Biochemist: How does the starting design, a 63-residue minibinder, sit on its target, bacterial small ribosomal subunit protein bS16?

Target: MVKIRLRRVGARNKPMYRVVVADARSPRDGAFIEVIGHYNPLTEPATFAIDEEKALKWLSRGAKPTNTALSLLTKAGIMEKLESVSAGKVRAAKSEKVTTTTESKSTTEESSQ

Starting design: GEGPDYELSPEQRTMLLMRMTDALREYKNGESVNTPEEIEDEFEFFRRYFPEDFREAAYRILN

Predicted complex (target, then binder):
Amino acid sequence: MVKIRLRRVGARNKPMYRVVVADARSPRDGAFIEVIGHYNPLTEPATFAIDEEKALKWLSRGAKPTNTALSLLTKAGIMEKLESVSAGKVRAAKSEKVTTTTESKSTTEESSQ
Amino acid sequence: GEGPDYELSPEQRTMLLMRMTDALREYKNGESVNTPEEIEDEFEFFRRYFPEDFREAAYRILN
Repeated sequence: MVKIRLRRVGARNKPMYRVVVADARSPRDGAFIEVIGHYNPLTEPATFAIDEEKALKWLSRGAKPTNTALSLLTKAGIMEKLESVSAGKVRAAKSEKVTTTTESKSTTEESSQ
Repeated sequence: GEGPDYELSPEQRTMLLMRMTDALREYKNGESVNTPEEIEDEFEFFRRYFPEDFREAAYRILN
């Protein structure tokens, strides 16, 4: 199982974070799979950026965000886009696959994005 | 100092307190991706800038 969580970086008393994907089974010594964003809570307004493509990739694979990571993903509009992409992909896939259900060569064509 | 270096908006305060809770739970469960030194430094930040909230959350979560 992988999680999306915040890894602390930055100077003492100036916490800054990377938003990372990490395996829940070996979280230690700053180990993580991939960086997908950053967050500085001390700027006004707070500064953050999340790579939408990377975030959607891992979320669609079942990565679970912590509460703080979820808040950042939501503020970035990624959770709304995830729902829109999932709903569109499901609808399009069902329609096209139902139409050609008897054929395995019929494409696993995804919803267009 | 004894407080934040900045004036924190209500939203910034909420996000930092949410992170504090996540950090404490990750520590308790052995799930932190941070080194022991990074964990202590983050807790020192929360203890310094959110002393009452940190004391209460640490008591609630680590007990």

Structural biologist: Every structure and binding effect here is a computed prediction rather than a measurement. The binder's first helix lies against target Asn67, Thr68, Ser71, Leu72 and Lys75. The following loop and second helix meet a basic stretch of the target, including Arg5, Arg7, Arg8 and Arg12. Each candidate is made from, and compared with, the incumbent, the best design so far.

Biochemist: Is the D22L, E31D candidate worse at binding than the starting design?

Structural biologist: Yes, it is predicted to be far worse. Binder Asp22 hydrogen-bonds to target Asn67 and Thr68, which a leucine side chain cannot do, and binder Glu31 forms a salt bridge with target Lys3. The candidate has no reliable placement, so either substitution could be responsible.

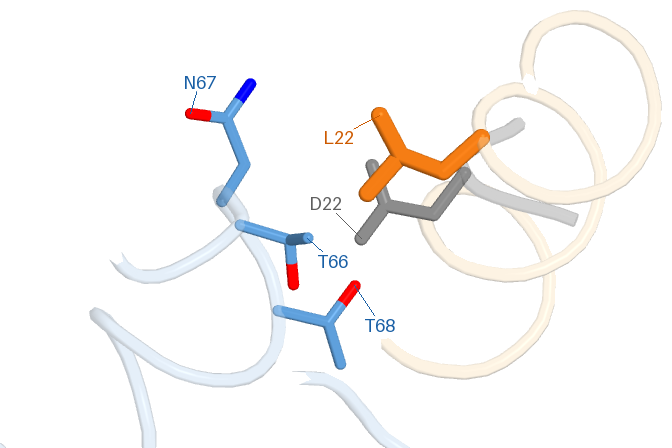
D22L beside target Thr66, Asn67 and Thr68, with the old side chain gray, the new one orange and target residues blue. The close-ups each come from a single predicted structure, whose polar contacts are dashed; the description keeps to bonds found in a majority of the models.

Biochemist: Would you label R19A with Y49F a gain, a loss or neutral?

Structural biologist: Neutral in the prediction, so the incumbent stays. Binder Ala19 gives up arginine's packing against target Leu6 and Tyr17 but keeps the backbone hydrogen bond to Thr68, which may explain the tolerance. Binder Phe49 only grazes target Asn13.

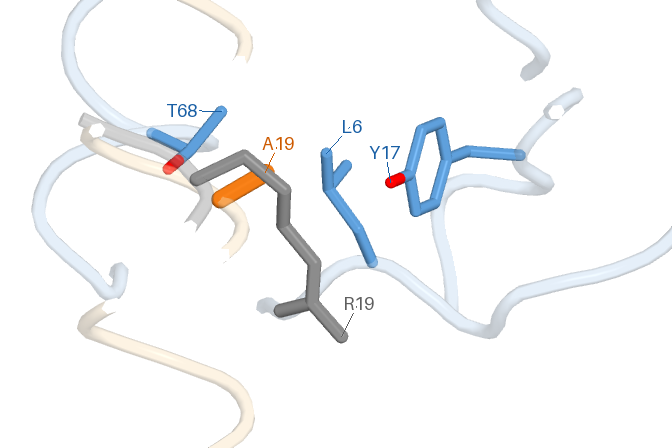
R19A with target Leu6, Tyr17 and Thr68.

Biochemist: Can D5L with D41L be regarded as beneficial for engaging the target?

Structural biologist: No, the pair is predicted to be detrimental and is dropped. Binder Asp5 has no stable contact, while Asp41 pairs with target Arg8 and rests against Arg12. The leucines remove both negative charges, but with the candidate's position uncertain, the cause is unclear.

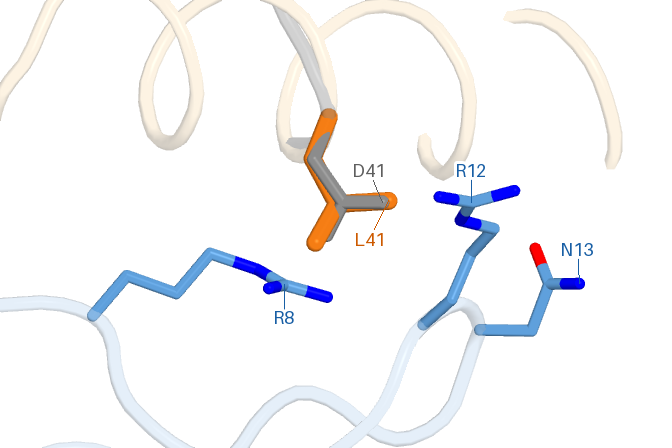
D41L overlaid on the earlier pose, with target Arg8, Arg12 and Asn13.

Biochemist: Is R25E with D41L likely to make the binder stickier?

Structural biologist: Yes, far stickier by prediction, and it becomes the incumbent. Binder Leu41 loses the bridge to target Arg8 but still lies against Arg12. Position 25, in the first helix, has no lasting contact before or after. Elsewhere, binder Glu26 gains a salt bridge to target Arg5, and binder Tyr49 meets target Asn13. Replacing arginine with glutamate may suit this basic surface, though neither substitution is isolated.

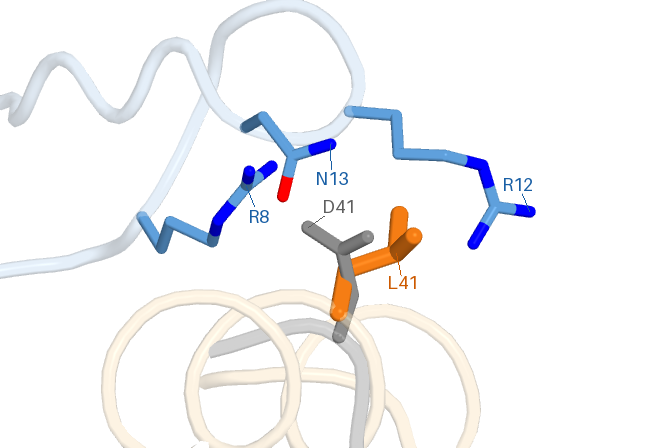
D41L with target Arg8, Arg12 and Asn13.

Biochemist: After M15Q and E44Q, does the binder bind more or less avidly?

Structural biologist: Far less avidly, the prediction suggests. In the incumbent, Met15 nestles among target Tyr39, Ser71, Leu72 and Lys75, and binder Glu44 pairs with target Arg12. The candidate cannot be placed with confidence. Glutamine may be too polar for the first site, or may lack the charge the second needs.

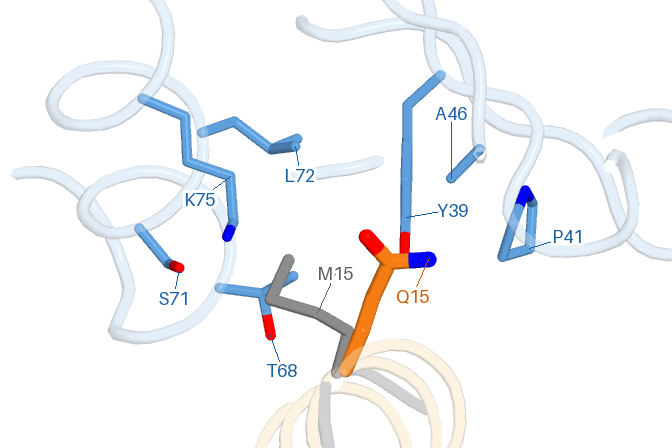
M15Q overlaid on the earlier pose, with target residues including Tyr39, Ser71, Leu72 and Lys75.

Biochemist: Does Y6N with E26Q bind worse than the incumbent?

Structural biologist: Yes, far worse as modelled. Binder Tyr6 leans on target Leu42, whereas Asn6 merely brushes target Lys75 in a different binding arrangement. Uncharged binder Gln26 loses the bridge to target Arg5. Either the aromatic ring or the charge could be holding the original arrangement in place.

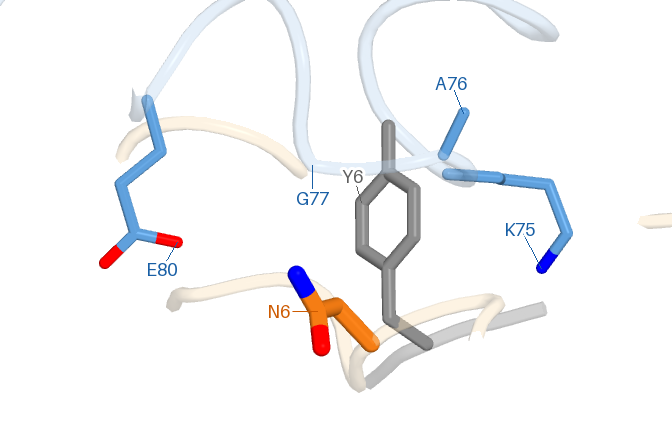
Y6N with the old binder superimposed, near target Lys75, Ala76, Gly77 and Glu80.

Biochemist: Gain, loss or neutral for M18I with D53E?

Structural biologist: A predicted gain, and both are carried forward. Binder Ile18 covers target Asn67 and Thr68 as methionine does, though without the backbone hydrogen bond. Binder Asp22 gains a hydrogen bond to target Asn67, while binder Glu38 loses its bridge to target Arg7. Position 53, in the third helix, has no steady partner either way. The branched isoleucine may seat the first helix better, but it cannot take sole credit.

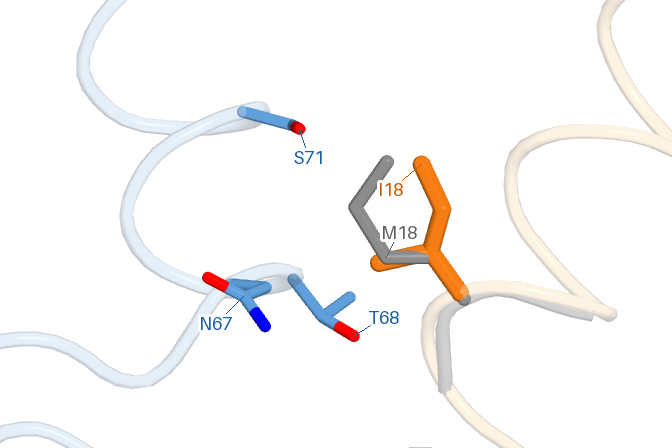
M18I with target Asn67, Thr68 and Ser71.

Biochemist: Does Q12R with F45V benefit engagement?

Structural biologist: No, it is computed to be strongly detrimental. Binder Arg12 keeps glutamine's hydrogen bonds to the backbone of target Pro41 and Thr43, and adds a salt bridge to target Glu44. However, binder Val45 reaches only target Asn13, where phenylalanine also covers Pro15, and binder Met15 leaves target Lys75. The lost packing may outweigh the new charge pair.

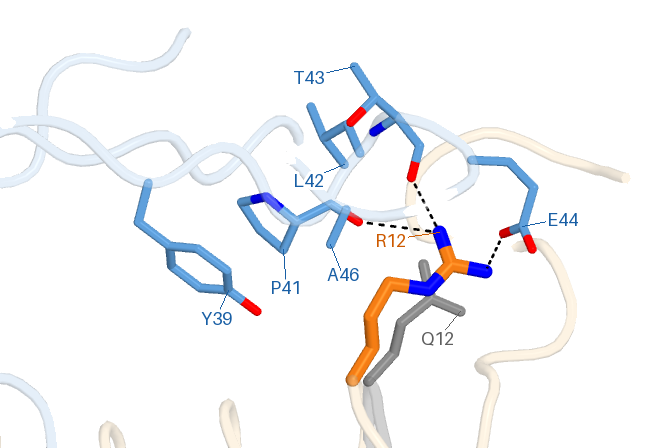
Q12R with target residues including Pro41, Thr43 and Glu44.

Biochemist: Should D22L with F45Q make the binder stickier?

Structural biologist: No, it is expected to be much less sticky. The incumbent's Asp22 hydrogen-bonds to target Thr66, Asn67 and Thr68, and its Phe45 lies over target Asn13 and Pro15. No dependable pose emerges, plausibly because a polar anchor and an aromatic contact go together.

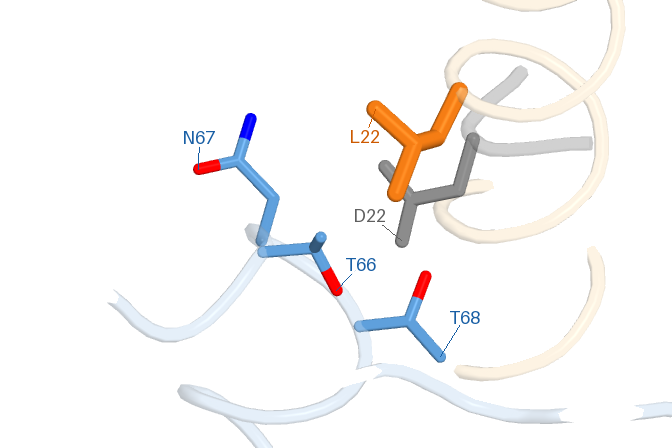
D22L with target Thr66, Asn67 and Thr68.

Biochemist: With D22N and L41F, is binding more or less avid?

Structural biologist: Much less avid, by prediction. Asparagine keeps roughly the shape of binder Asp22 but loses the charge and swaps a hydrogen-bond acceptor for a donor. Phenylalanine adds bulk where binder Leu41 meets target Arg8 and Arg12. Either could disturb the fit, and the new contacts are too uncertain to say which.

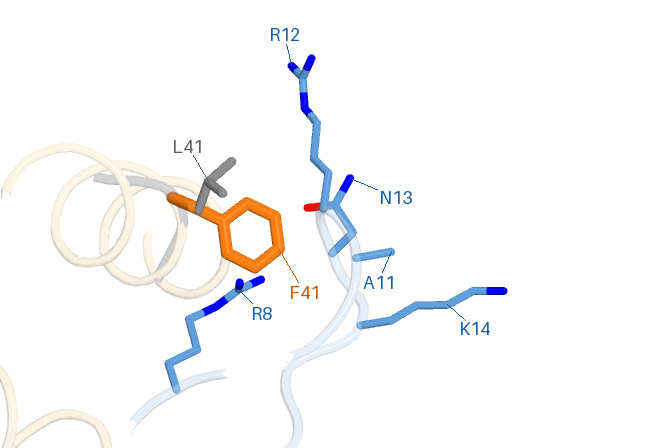
L41F overlaid on the earlier pose, with target residues including Arg8, Arg12 and Asn13.

Biochemist: Is the E40R, Y49Q candidate worse at binding than the incumbent?

Structural biologist: No, it is predicted to be better and takes over. In the second helix, Arg40 replaces a glutamate with no stable contact and sits near the like charge of target Arg12, while binder Gln49 gives up tyrosine's packing against target Asn13. Those local changes do not explain the gain. It may arise elsewhere: binder Asp5 and Tyr6 now hydrogen-bond to target Asn13, and binder Glu38 regains target Arg7.

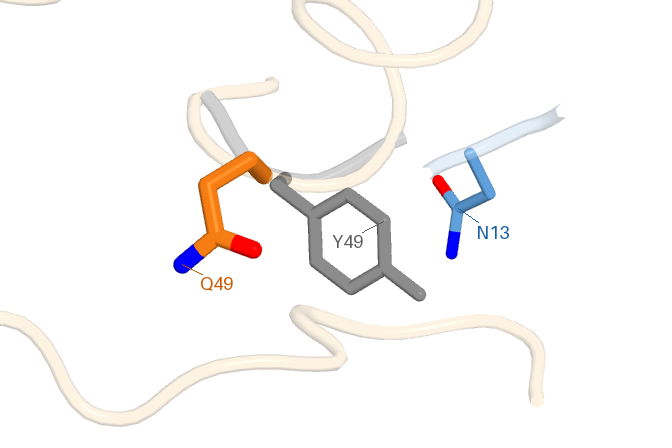
Y49Q with target Asn13.

Biochemist: How would you label E26Q with E42W: gain, loss or neutral?

Structural biologist: A large computed loss. Binder Glu26 pairs with target Arg5, and binder Glu42 fits against target Arg8 and Tyr17, hydrogen-bonding to the tyrosine. The candidate finds no convincing placement. Removing two acids from a basic surface is a plausible cause, as is tryptophan's bulk.

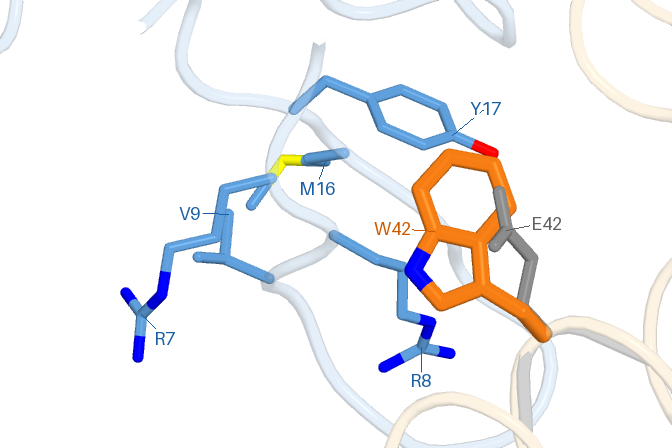
E42W overlaid on the earlier pose, with target residues including Arg7, Arg8 and Tyr17.

Biochemist: Can L41Y with E42D be considered beneficial?

Structural biologist: No, it is highly detrimental in the prediction. Binder Tyr41 still touches target Arg12. The shorter binder Asp42 bridges to target Arg8 and keeps the hydrogen bond to Tyr17, but no longer packs against it. Although the binder's central loop gains backbone bonds, its Asp5 and Tyr6 release target Asn13, and its Leu16 leaves target Pro41. That trade may be unfavorable.

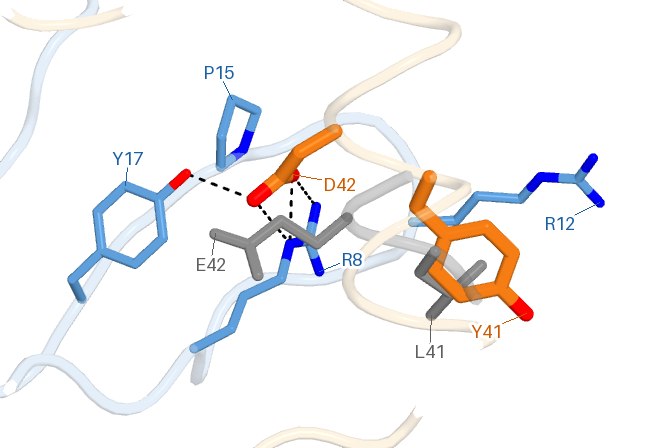
E42D and L41Y with target Arg8, Arg12, Pro15 and Tyr17.

Biochemist: Are D5N and D22E likely to give a stickier binder?

Structural biologist: No, a far less sticky one is predicted. The binder sits differently, with its Asn5 no longer holding target Asn13 and its Glu22 making none of aspartate's bonds to target Thr66, Asn67 and Thr68. Glutamate keeps the charge, so length may matter at position 22, though D5N could contribute.

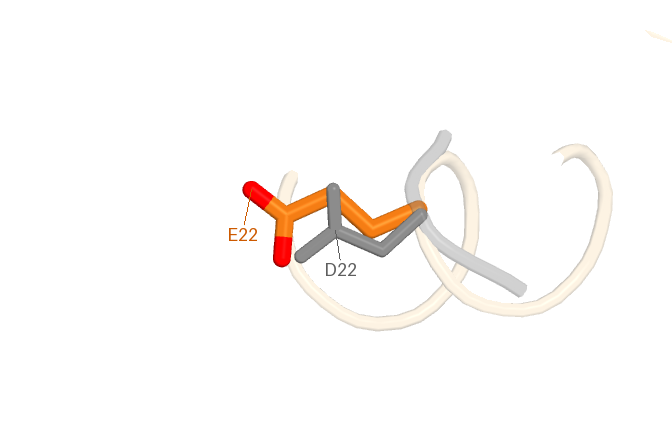
D22E with the old binder superimposed and no target residues drawn.

Biochemist: After V33D and L41Q, does it bind more or less avidly?

Structural biologist: Far less avidly, as modelled. Val33, in the binder's central loop, rests on target Arg5 and Arg7 and shares a backbone hydrogen bond with Gly30. Aspartate loses that bond and pairs with Arg5, while binder Glu26 and Glu31 lose their own bridges to it, suggesting competition for one arginine. Binder Gln41 stays against target Arg12.

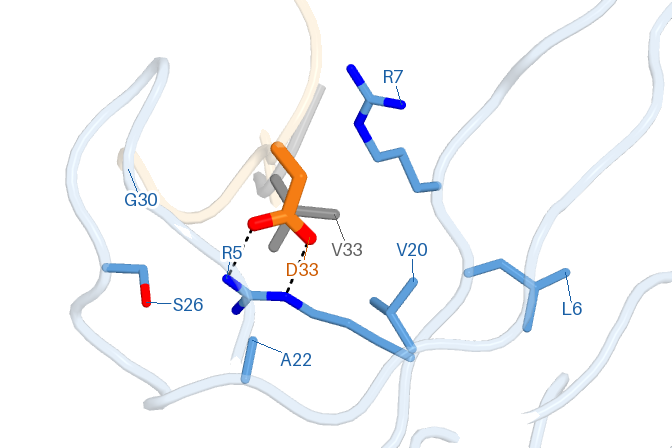
V33D with target residues including Arg5, Arg7 and Gly30.

Biochemist: Is D5L with L8F worse than the incumbent?

Structural biologist: No, predicted binding is comparable, and the incumbent stays. Binder Leu5 loses the hydrogen bond to target Asn13, and binder Asp22 loses one to target Asn67. Binder Phe8 settles against target Leu42, which leucine only skims, so added packing may offset those losses.

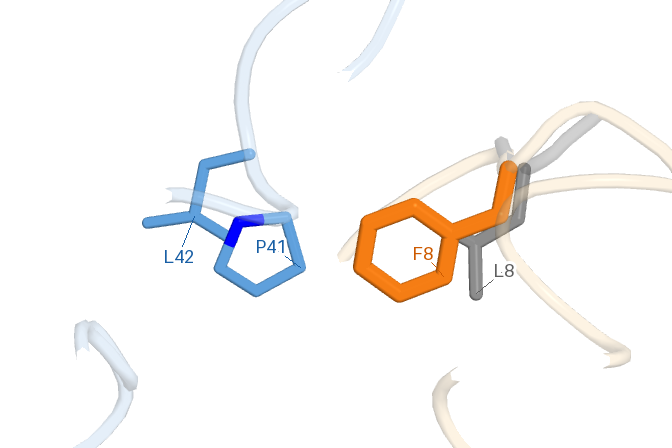
L8F with target Pro41 and Leu42.

Biochemist: Is D5I with I18M a gain, a loss or neutral?

Structural biologist: A large predicted loss. The binder shifts: its Ile5 touches target Asp51 instead of bonding to Asn13, and its Met18 loses isoleucine's hold on target Asn67 and Thr68. Methionine makes those contacts in earlier designs, so the failure may depend on the combination.

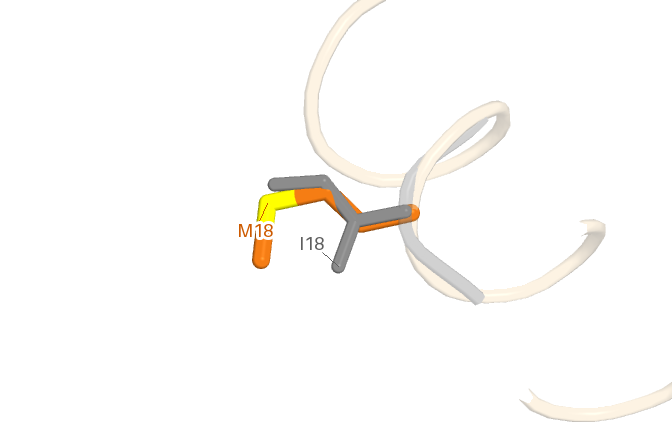
I18M with the old binder superimposed and no target residues drawn.

Biochemist: Which design is best overall?

Structural biologist: The one carrying M18I, R25E, E40R, D41L, Y49Q and D53E. It is predicted to bind far better than the start, with a confidently modelled interface.

Final design: GEGPDYELSPEQRTMLLIRMTDALEEYKNGESVNTPEEIRLEFEFFRRQFPEEFREAAYRILN

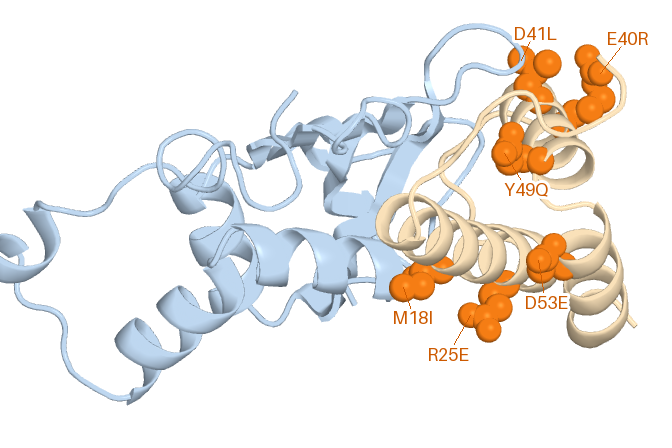
The final complex, with the target pale blue, the binder pale orange and side chains that differ from the start as orange spheres.

Biochemist: What does this target want from a binder?

Structural biologist: Substitutions come in pairs here, so individual preferences are inferences. On the first helix, the predictions favor aspartate at 22 for target Thr66, Asn67 and Thr68, supported by nonpolar binder Met15 and Ile18. Along the basic stretch, they favor binder Glu26 facing target Arg5, binder Glu42 against target Arg8 and Tyr17, and binder Glu44 at target Arg12. They also favor nonpolar packing against the arginines, from binder Val33 and Leu41, and aromatic rings at binder positions 6 and 45 for target Leu42 and Pro15.

Binder positions 19 and 49 appear more forgiving. The predictions argue against replacing Asp22, even with asparagine or glutamate, against neutralizing Glu26, and against adding a salt bridge at the expense of existing packing or backbone bonds.